Designing a nanobody against the UPF0251 protein VC_A0091

One glutamine stood out on the bacterial UPF0251 protein VC_A0091: it sat in a loop, with side chains of the starting nanobody gathered all around it. This protein was the target. The structures and binding effects described here were predicted by computation and should not be taken for experimental results.

Target sequence: MARPKIPRRIECHPPASCFKPNGVPIRQLARVELAPDELEALRLVDQLGLQQQQAALQMQVSRQTLANLVKAARFKVVDCLLHQKALYIQAIDNKSSD

Starting nanobody: QVQLAESGGGLVQPGGSLRLSCSASGGTFSFYRMGWYRQAPGKQRELVASILLHSDGVTNYADSVKGRFTISRDNVEKRVYLEMNNLKPEDTAVYYCNARWVLYSYWGQGTQVTVSS

In silico complex, binder last:
């Protein structure tokens, strides 16, 4: 039969992405949304290794705002990994906003 | 693909006001920040104001415009505005809308603001 398709298993729609545990239907998983500013903070600090003060300057926010974003982002990622939640990365579909 | 459209520029006398608008269309990425930069002849482009588009709506302003300019957003219409009050000749420049996604930055074509008597 049509046992197919890896894209359907993810059940995320472009332009959004999600990451989930294997073997559990997405409907059964709690959903955690990672906002684009949280993702950028995580990229600057944890992937690129910038100091938080430097990352804050690049994001045009205060150091405290940057620290809050990093703390929230880290919690969401770890929470999903440890508690079997689906992590959603939000995107804007600009076609419908016209 | 992604297009930013600015409007609201023009000629105004010192002490006057203008309101710039920027709308984003096309593309599929969620911008985390939008803002305004300006460039006067012979000078480098500089930040004027920016605003985060999620959660708290944190704003950032250049020192030269604090107290006179206000950035705001309209999430329903997906627009960003710059209210410019008490304009000075030093504010004369081309004003550019900018939108930033994690990996990419997008720019509008610019709108001229001229402050002169």
């Amino acid at each position: 039969m049509a046992r197919p398709k890896i894209p359907r298993r993810i059940e995320c729609h472009p332009p959004a992405s999600c990451f989930k545990p294997n073997g559990v239907p997405i409907r059964q998983l709690a959903r955690v949304e990672l906002a684009p500013d949280e993702l950028e903070a995580l990229r600057l600090v944890d992937q690129l290794g910038l100091q938080q003060q430097q990352a804050a300057l690049q994001m045009q926010v205060s150091r405290q705002t940057l620290a809050n974003l990093v703390k929230a982002a880290r919690f969401k990622v770890v929470d999903c990994l440890l508690h079997q939640k689906a992590l959603y990365i939000q995107a804007i579909d600009n076609k419908s906003s016209d | 693909q992604v297009q930013l459209a600015e409007s609201g520029g023009g000629l105004v006398q010192p002490g006057g006001s203008l309101r710039l608008s920027c709308s984003a269309s096309g593309g599929t990425f969620s911008f985390y920040r939008m803002g305004w930069y300006r460039q006067a002849p012979g000078k480098q482009r500089e930040l004027v104001a920016s605003i985060l588009l999620h959660s708290d709506g944190v704003t950032n302003y250049a020192d030269s415009v604090k107290g006179r300019f206000t950035i705001s957003r309209d999430n329903v219409e997906k627009r960003v505005y710059l209210e410019m009050n008490n304009l000075k000749p030093e504010d004369t420049a081309v004003y550019y809308c900018n939108a930033r996604w994690v990996l990419y930055s997008y720019w509008g074509q610019g709108t001229q603001v001229t402050v002169s008597s």

Residues are numbered sequentially along each chain, without an antibody numbering scheme. The glutamine was target Q60, which hydrogen-bonded with binder R33, Y37 and S50 and lay against binder L47 and N60. The site also included the helical stretch from target P36 to R43 and the segment around target A91.

Trial 1. According to the prediction, the Y32->L variant bound far worse than the starting design. In the binder's CDR1, Y32 had rested against target P36, D37, E40 and M59, while the leucine variant could not be placed reliably. Tyrosine's flat ring and polar tip plausibly suited this partly greasy, partly acidic surface, and leucine has neither. Y32 stayed.

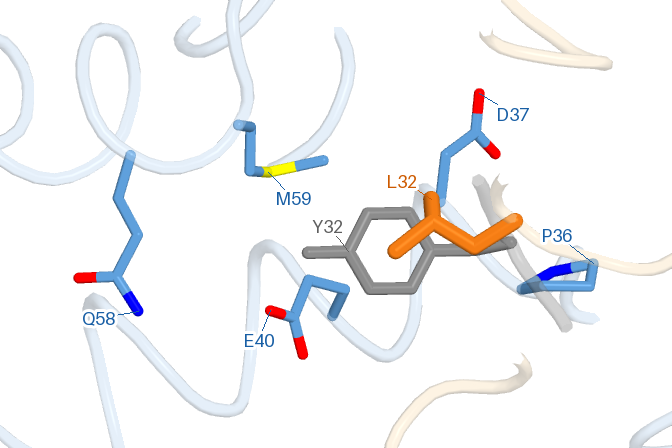
Y32->L near target P36, D37, E40 and M59, with the old side chain in gray, the new one in orange and target residues in blue. Only one of the repeated predictions is pictured each time, with dashes for its possible hydrogen bonds; the text counts only contacts that most of the models share.

Trial 2. With S30->Y and L103->E together, predicted binding improved. In CDR1, binder S30 had touched target P36, A91 and I92, whereas the larger tyrosine lay across S17, I89, Q90 and A91. Position 103, in CDR3, only grazed target R43 before and after. Binder F29 gained a backbone hydrogen bond with target I92, and binder H54 and W101 reached target Q90 and P36 respectively, although binder V102 lost target L39 and E40. The ring's wider coverage may have helped, but the two effects could not be separated. Both substitutions were carried forward.

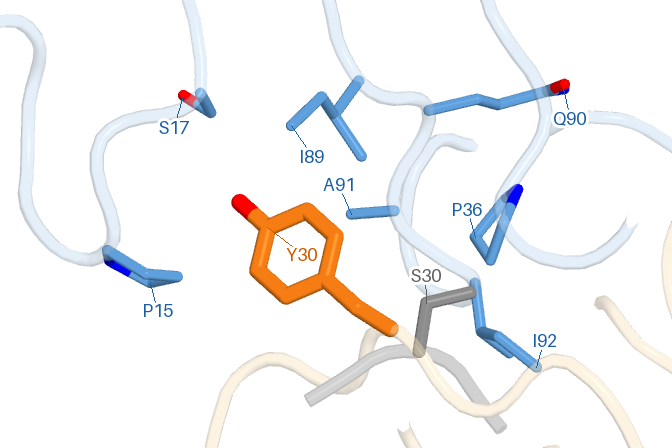
S30->Y beside target S17, P36, I89, Q90, A91 and I92.

Trial 3. When Y30->I and Y32->F were applied, the modelled interaction weakened sharply relative to the best design so far. One binder tyrosine had covered the patch around target I89, and the other the patch around target D37. With both replaced, no dependable binding arrangement emerged. A ring was lost at one position and a hydroxyl at both, so the cause was ambiguous. Neither substitution was kept.

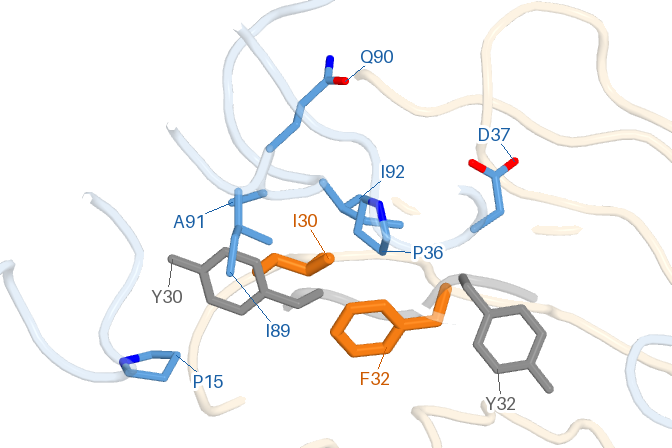
Y30->I and Y32->F laid onto the earlier design's pose, near target P36, D37, I89 and A91.

Trial 4. For predicted binding, V102->L was beneficial. The binder's CDR3 valine had touched target R43, and leucine held that contact while also reaching target L39. Its extra carbon probably let it bridge to a hydrophobic partner on the helix. This variant became the best design so far.

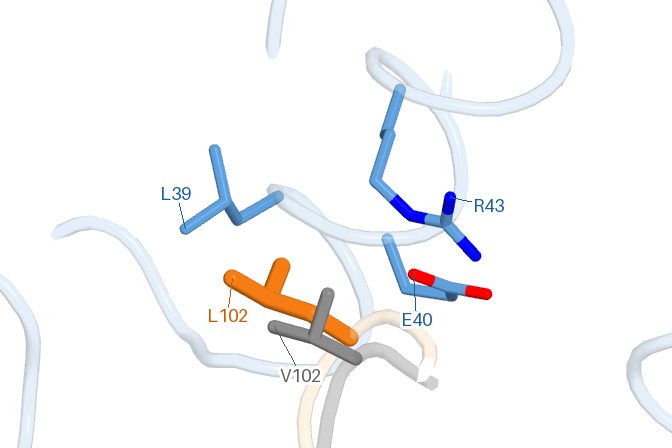
V102->L facing target L39, E40 and R43.

Trial 5. The variant carrying V58->L and L102->K was predicted to bind far worse. Binder V58, in CDR2, had only brushed target V61 and T65, while L102 had leaned on target L39 and R43. The new complex was too uncertain to read. Lysine would bring a positive charge near R43 and be a poorer partner for L39, although the bulkier residue at 58 could also have contributed. Both were discarded.

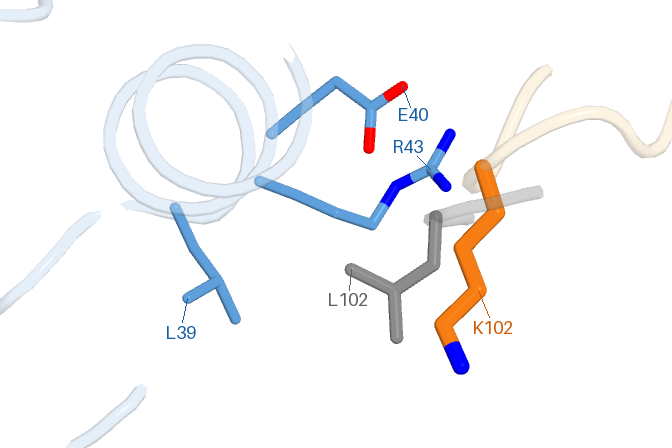
L102->K near target L39, E40 and R43.

Trial 6. Under Y30->F and Y32->N, computed binding suffered badly. Binder Y30 had lain against target I89, Q90 and A91, and Y32 against P36, D37, E40 and M59, but the variant had no trustworthy placement. Asparagine is polar yet probably too small to cover what Y32 had covered. Whether phenylalanine alone would serve at 30 remained unknown, and both tyrosines stayed.

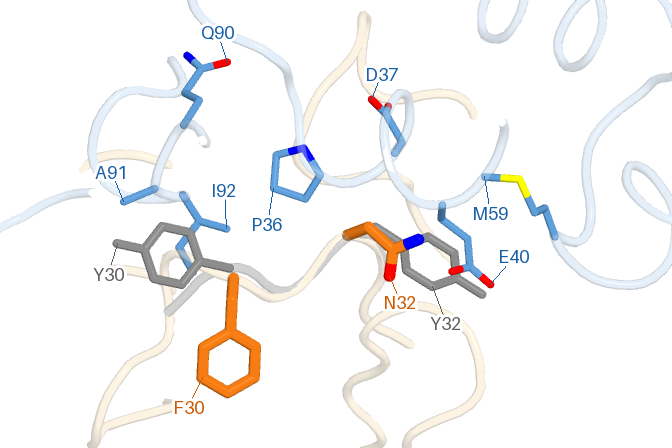
Y30->F and Y32->N laid onto the earlier design's pose, near target P36, D37, E40, M59, Q90 and A91.

Trial 7. When I51->V and G57->W were introduced, the predicted interaction became much weaker. Neither of these binder CDR2 residues had kept up a contact with the target, so lost contacts could not explain why the variant lacked a convincing pose. A smaller side chain at 51 or a bulky one at 57 may have disturbed the loop itself. The pair was dropped.

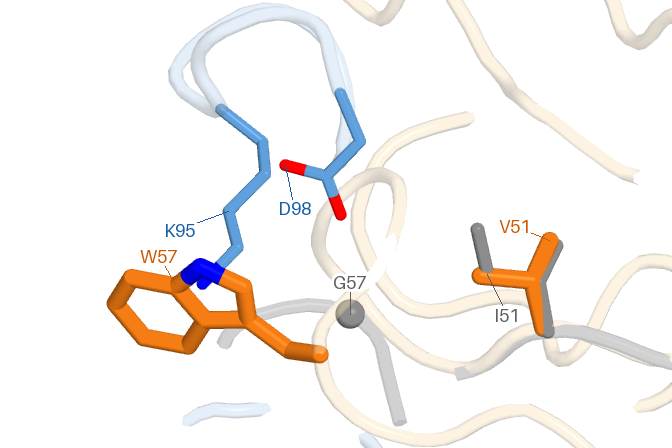
G57->W and I51->V laid onto the earlier design's pose, with target K95 and D98.

Trial 8. For modelled binding, Y30->V with S55->T was detrimental. Binder V30 touched target P36 and A91, giving up the tyrosine's contacts with I89 and Q90. In CDR2, T55 preserved the serine's hydrogen bond to target D37 and added contact with L69. The nanobody shifted: its F29 met target N94, but its H54 left target A35 and Q90, and its L102 left target L39. Reduced coverage at 30 was a plausible cause, though it was not isolated. Neither substitution was retained.

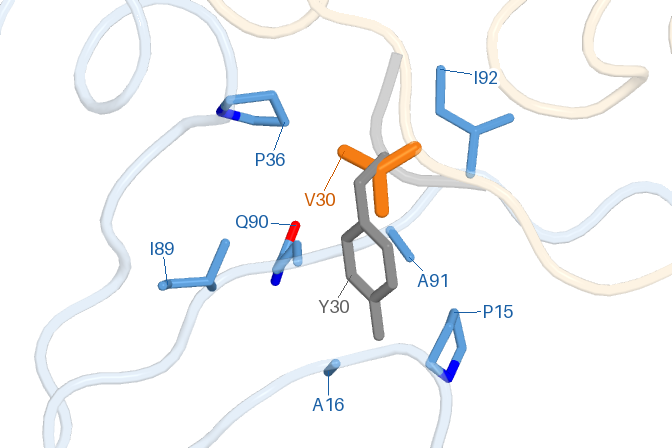
Y30->V near target P36, I89, Q90 and A91.

Trial 9. According to the prediction, the F29->V variant bound about as well as the best design so far. Both residues at this binder CDR1 position touched target I92 and formed a backbone-to-backbone hydrogen bond with it, and binder K78 now touched I92 too. A backbone bond needs no particular side chain, which probably explained the tolerance. With no clear gain, F29 stayed.

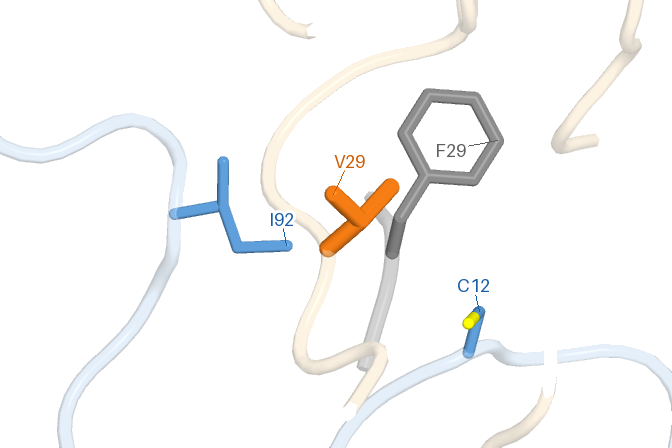
F29->V beside target C12 and I92.

Trial 10. In the case of Y32->F alone, predicted binding fell steeply. Phenylalanine still touched target P36, D37, E40 and M59, but the nanobody shifted and its L102 lost target L39. The local contacts did not explain so large an effect. Since only a hydroxyl had been removed, that group may have steadied the binder beside the acidic D37 and E40, although no hydrogen bond from it was identified. Y32 was kept.

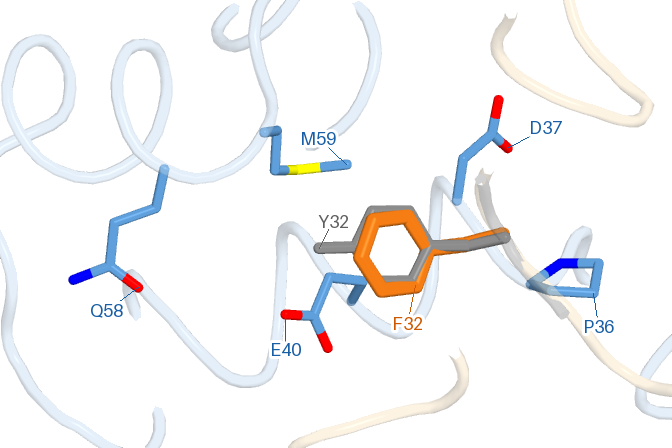
Y32->F against target P36, D37, E40 and M59.

Trial 11. When T28->I and R100->L were applied, the computed interaction weakened greatly. Binder T28, in CDR1, had only skimmed target A91, and binder R100, in CDR3, had sat near the like charge of target R43. Removing that repulsion might have been expected to help, yet the variant settled into no credible pose. The old contacts offered no explanation, and neither substitution could be singled out. Both were set aside.

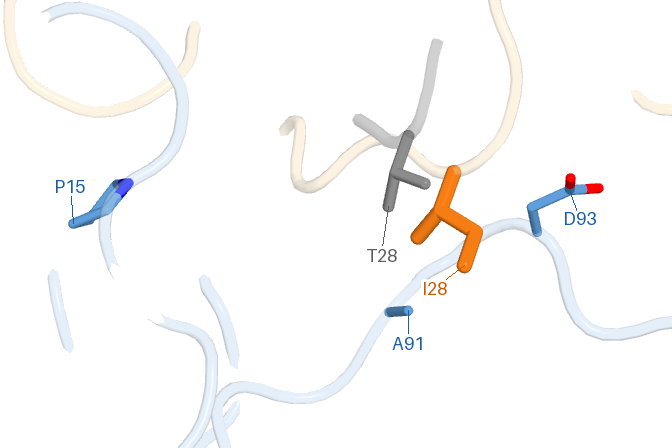
T28->I near target P15, A91 and D93.

Trial 12. For predicted binding, G57->F was strongly detrimental. Neither glycine nor phenylalanine made lasting contact with the target, yet the nanobody adopted a different pose. Glycine allows backbone angles that other residues resist, so the binder's CDR2 may have needed it to hold its shape, a reading that also fitted trial 7. G57 stayed.

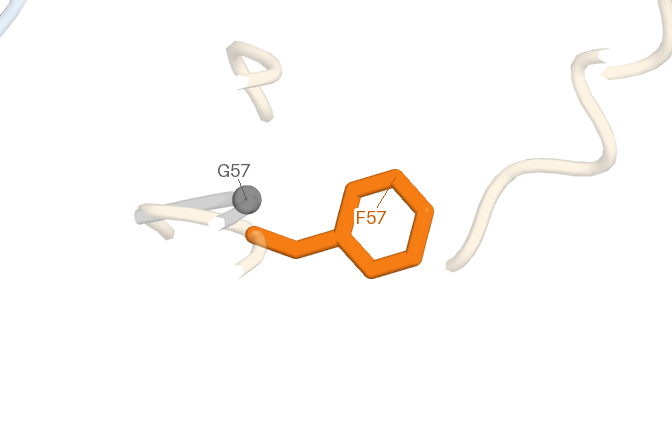
G57->F with the old binder laid onto the new pose, and no target residue close enough to be drawn.

Trial 13. The S55->Q variant was predicted to bind better than the best design so far. Binder S55 had hydrogen-bonded to target D37. Glutamine kept that bond while also settling against D37 and L69, so its longer chain apparently added buried surface without sacrificing the polar link. Threonine had reached L69 too, but its effect had been entangled with the change at 30. Q55 was carried forward.

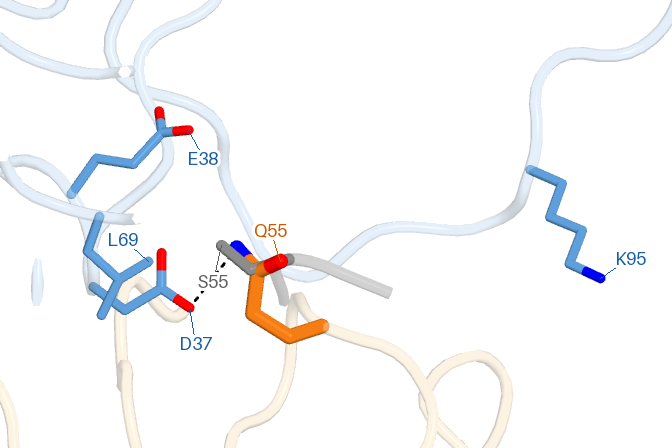
S55->Q near target D37, E38 and L69.

Trial 14. With Y30->I alone, modelled binding suffered. By now binder Y30 spanned target H13, P14, P36, I89, Q90 and A91, whereas isoleucine touched only A91. Being hydrophobic was apparently not enough, as the compact, branched side chain could not cover this broad patch. Y30 remained.

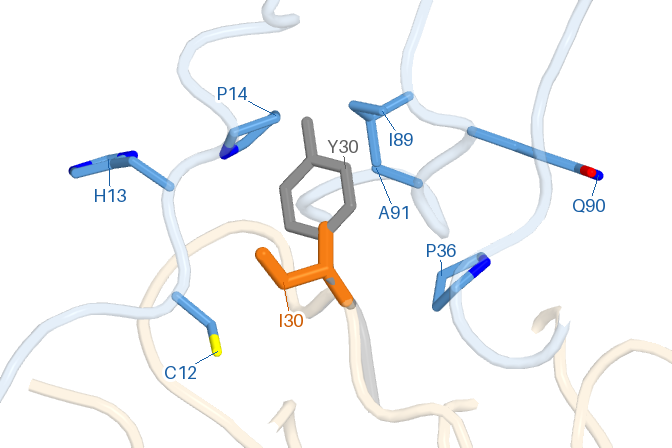
Y30->I near target H13, P14, P36, I89, Q90 and A91.

Trial 15. When L102->I was applied, the predicted interaction weakened. In the best design so far, binder L102 rested on target L39. Isoleucine touched R43 instead, while binder Y30 gained a hydrogen bond to the backbone of target P15. Like valine, isoleucine branches next to the backbone, which probably made L39 harder to reach despite its having the same size as leucine. L102 was retained.

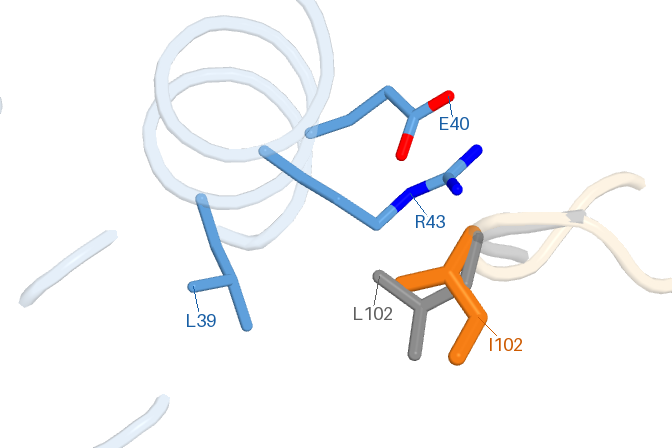
L102->I facing target L39, E40 and R43.

Trial 16. For computed binding, Y30->M was detrimental. Methionine kept target I89 and A91 and picked up P15, but lost the tyrosine's contacts with H13, P14, P36 and Q90. Binder N75 also lost target I92. A long, flexible chain seemed unable to replace the broad face of a ring, and Y30 stayed.

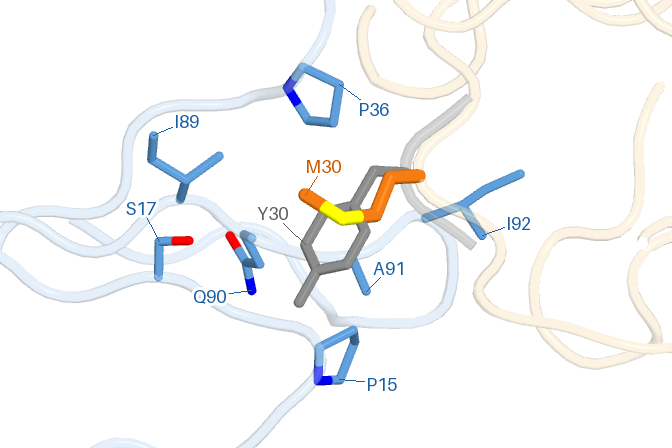
Y30->M near target P15, P36, I89, Q90 and A91.

The best design overall came from trial 13 and carried S30->Y, S55->Q, V102->L and L103->E. It was predicted to bind far better than the starting nanobody, with moderate confidence in the modelled interface.

Final nanobody: QVQLAESGGGLVQPGGSLRLSCSASGGTFYFYRMGWYRQAPGKQRELVASILLHQDGVTNYADSVKGRFTISRDNVEKRVYLEMNNLKPEDTAVYYCNARWLEYSYWGQGTQVTVSS

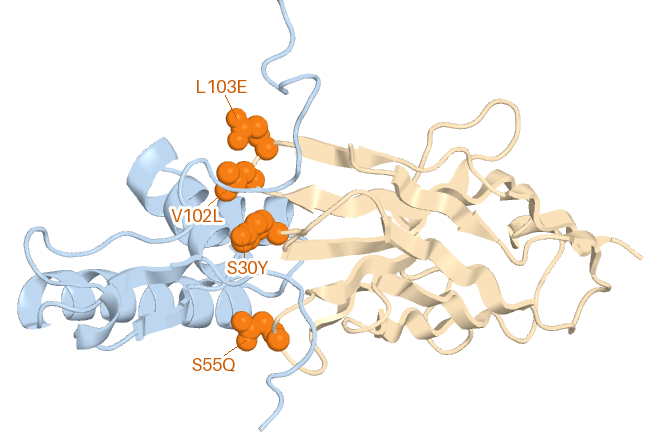
The whole final complex, with the target in pale blue, the binder in pale orange and side chains that differ from the start as orange spheres.

Against this target, the predictions favored tyrosine at binder position 32, facing target P36, D37, E40 and M59, where even phenylalanine fell far short. They favored another tyrosine at 30, broad enough to stretch from target P14 to A91, along with glutamine at 55 for target D37 and L69, and leucine at 102 for target L39. Binder position 29 met target I92 partly through its backbone and accepted either phenylalanine or valine. Binder R33, Y37 and S50 still hydrogen-bonded to target Q60, and W101 lay against target C12, P14, P36 and L39, but none was varied. The value of E103 and the cost of leaving binder R100 near target R43 remained unresolved. The predictions argued against replacing Y32, against aliphatic side chains at 30, against branching next to the backbone at 102, and against a bulky ring in place of G57.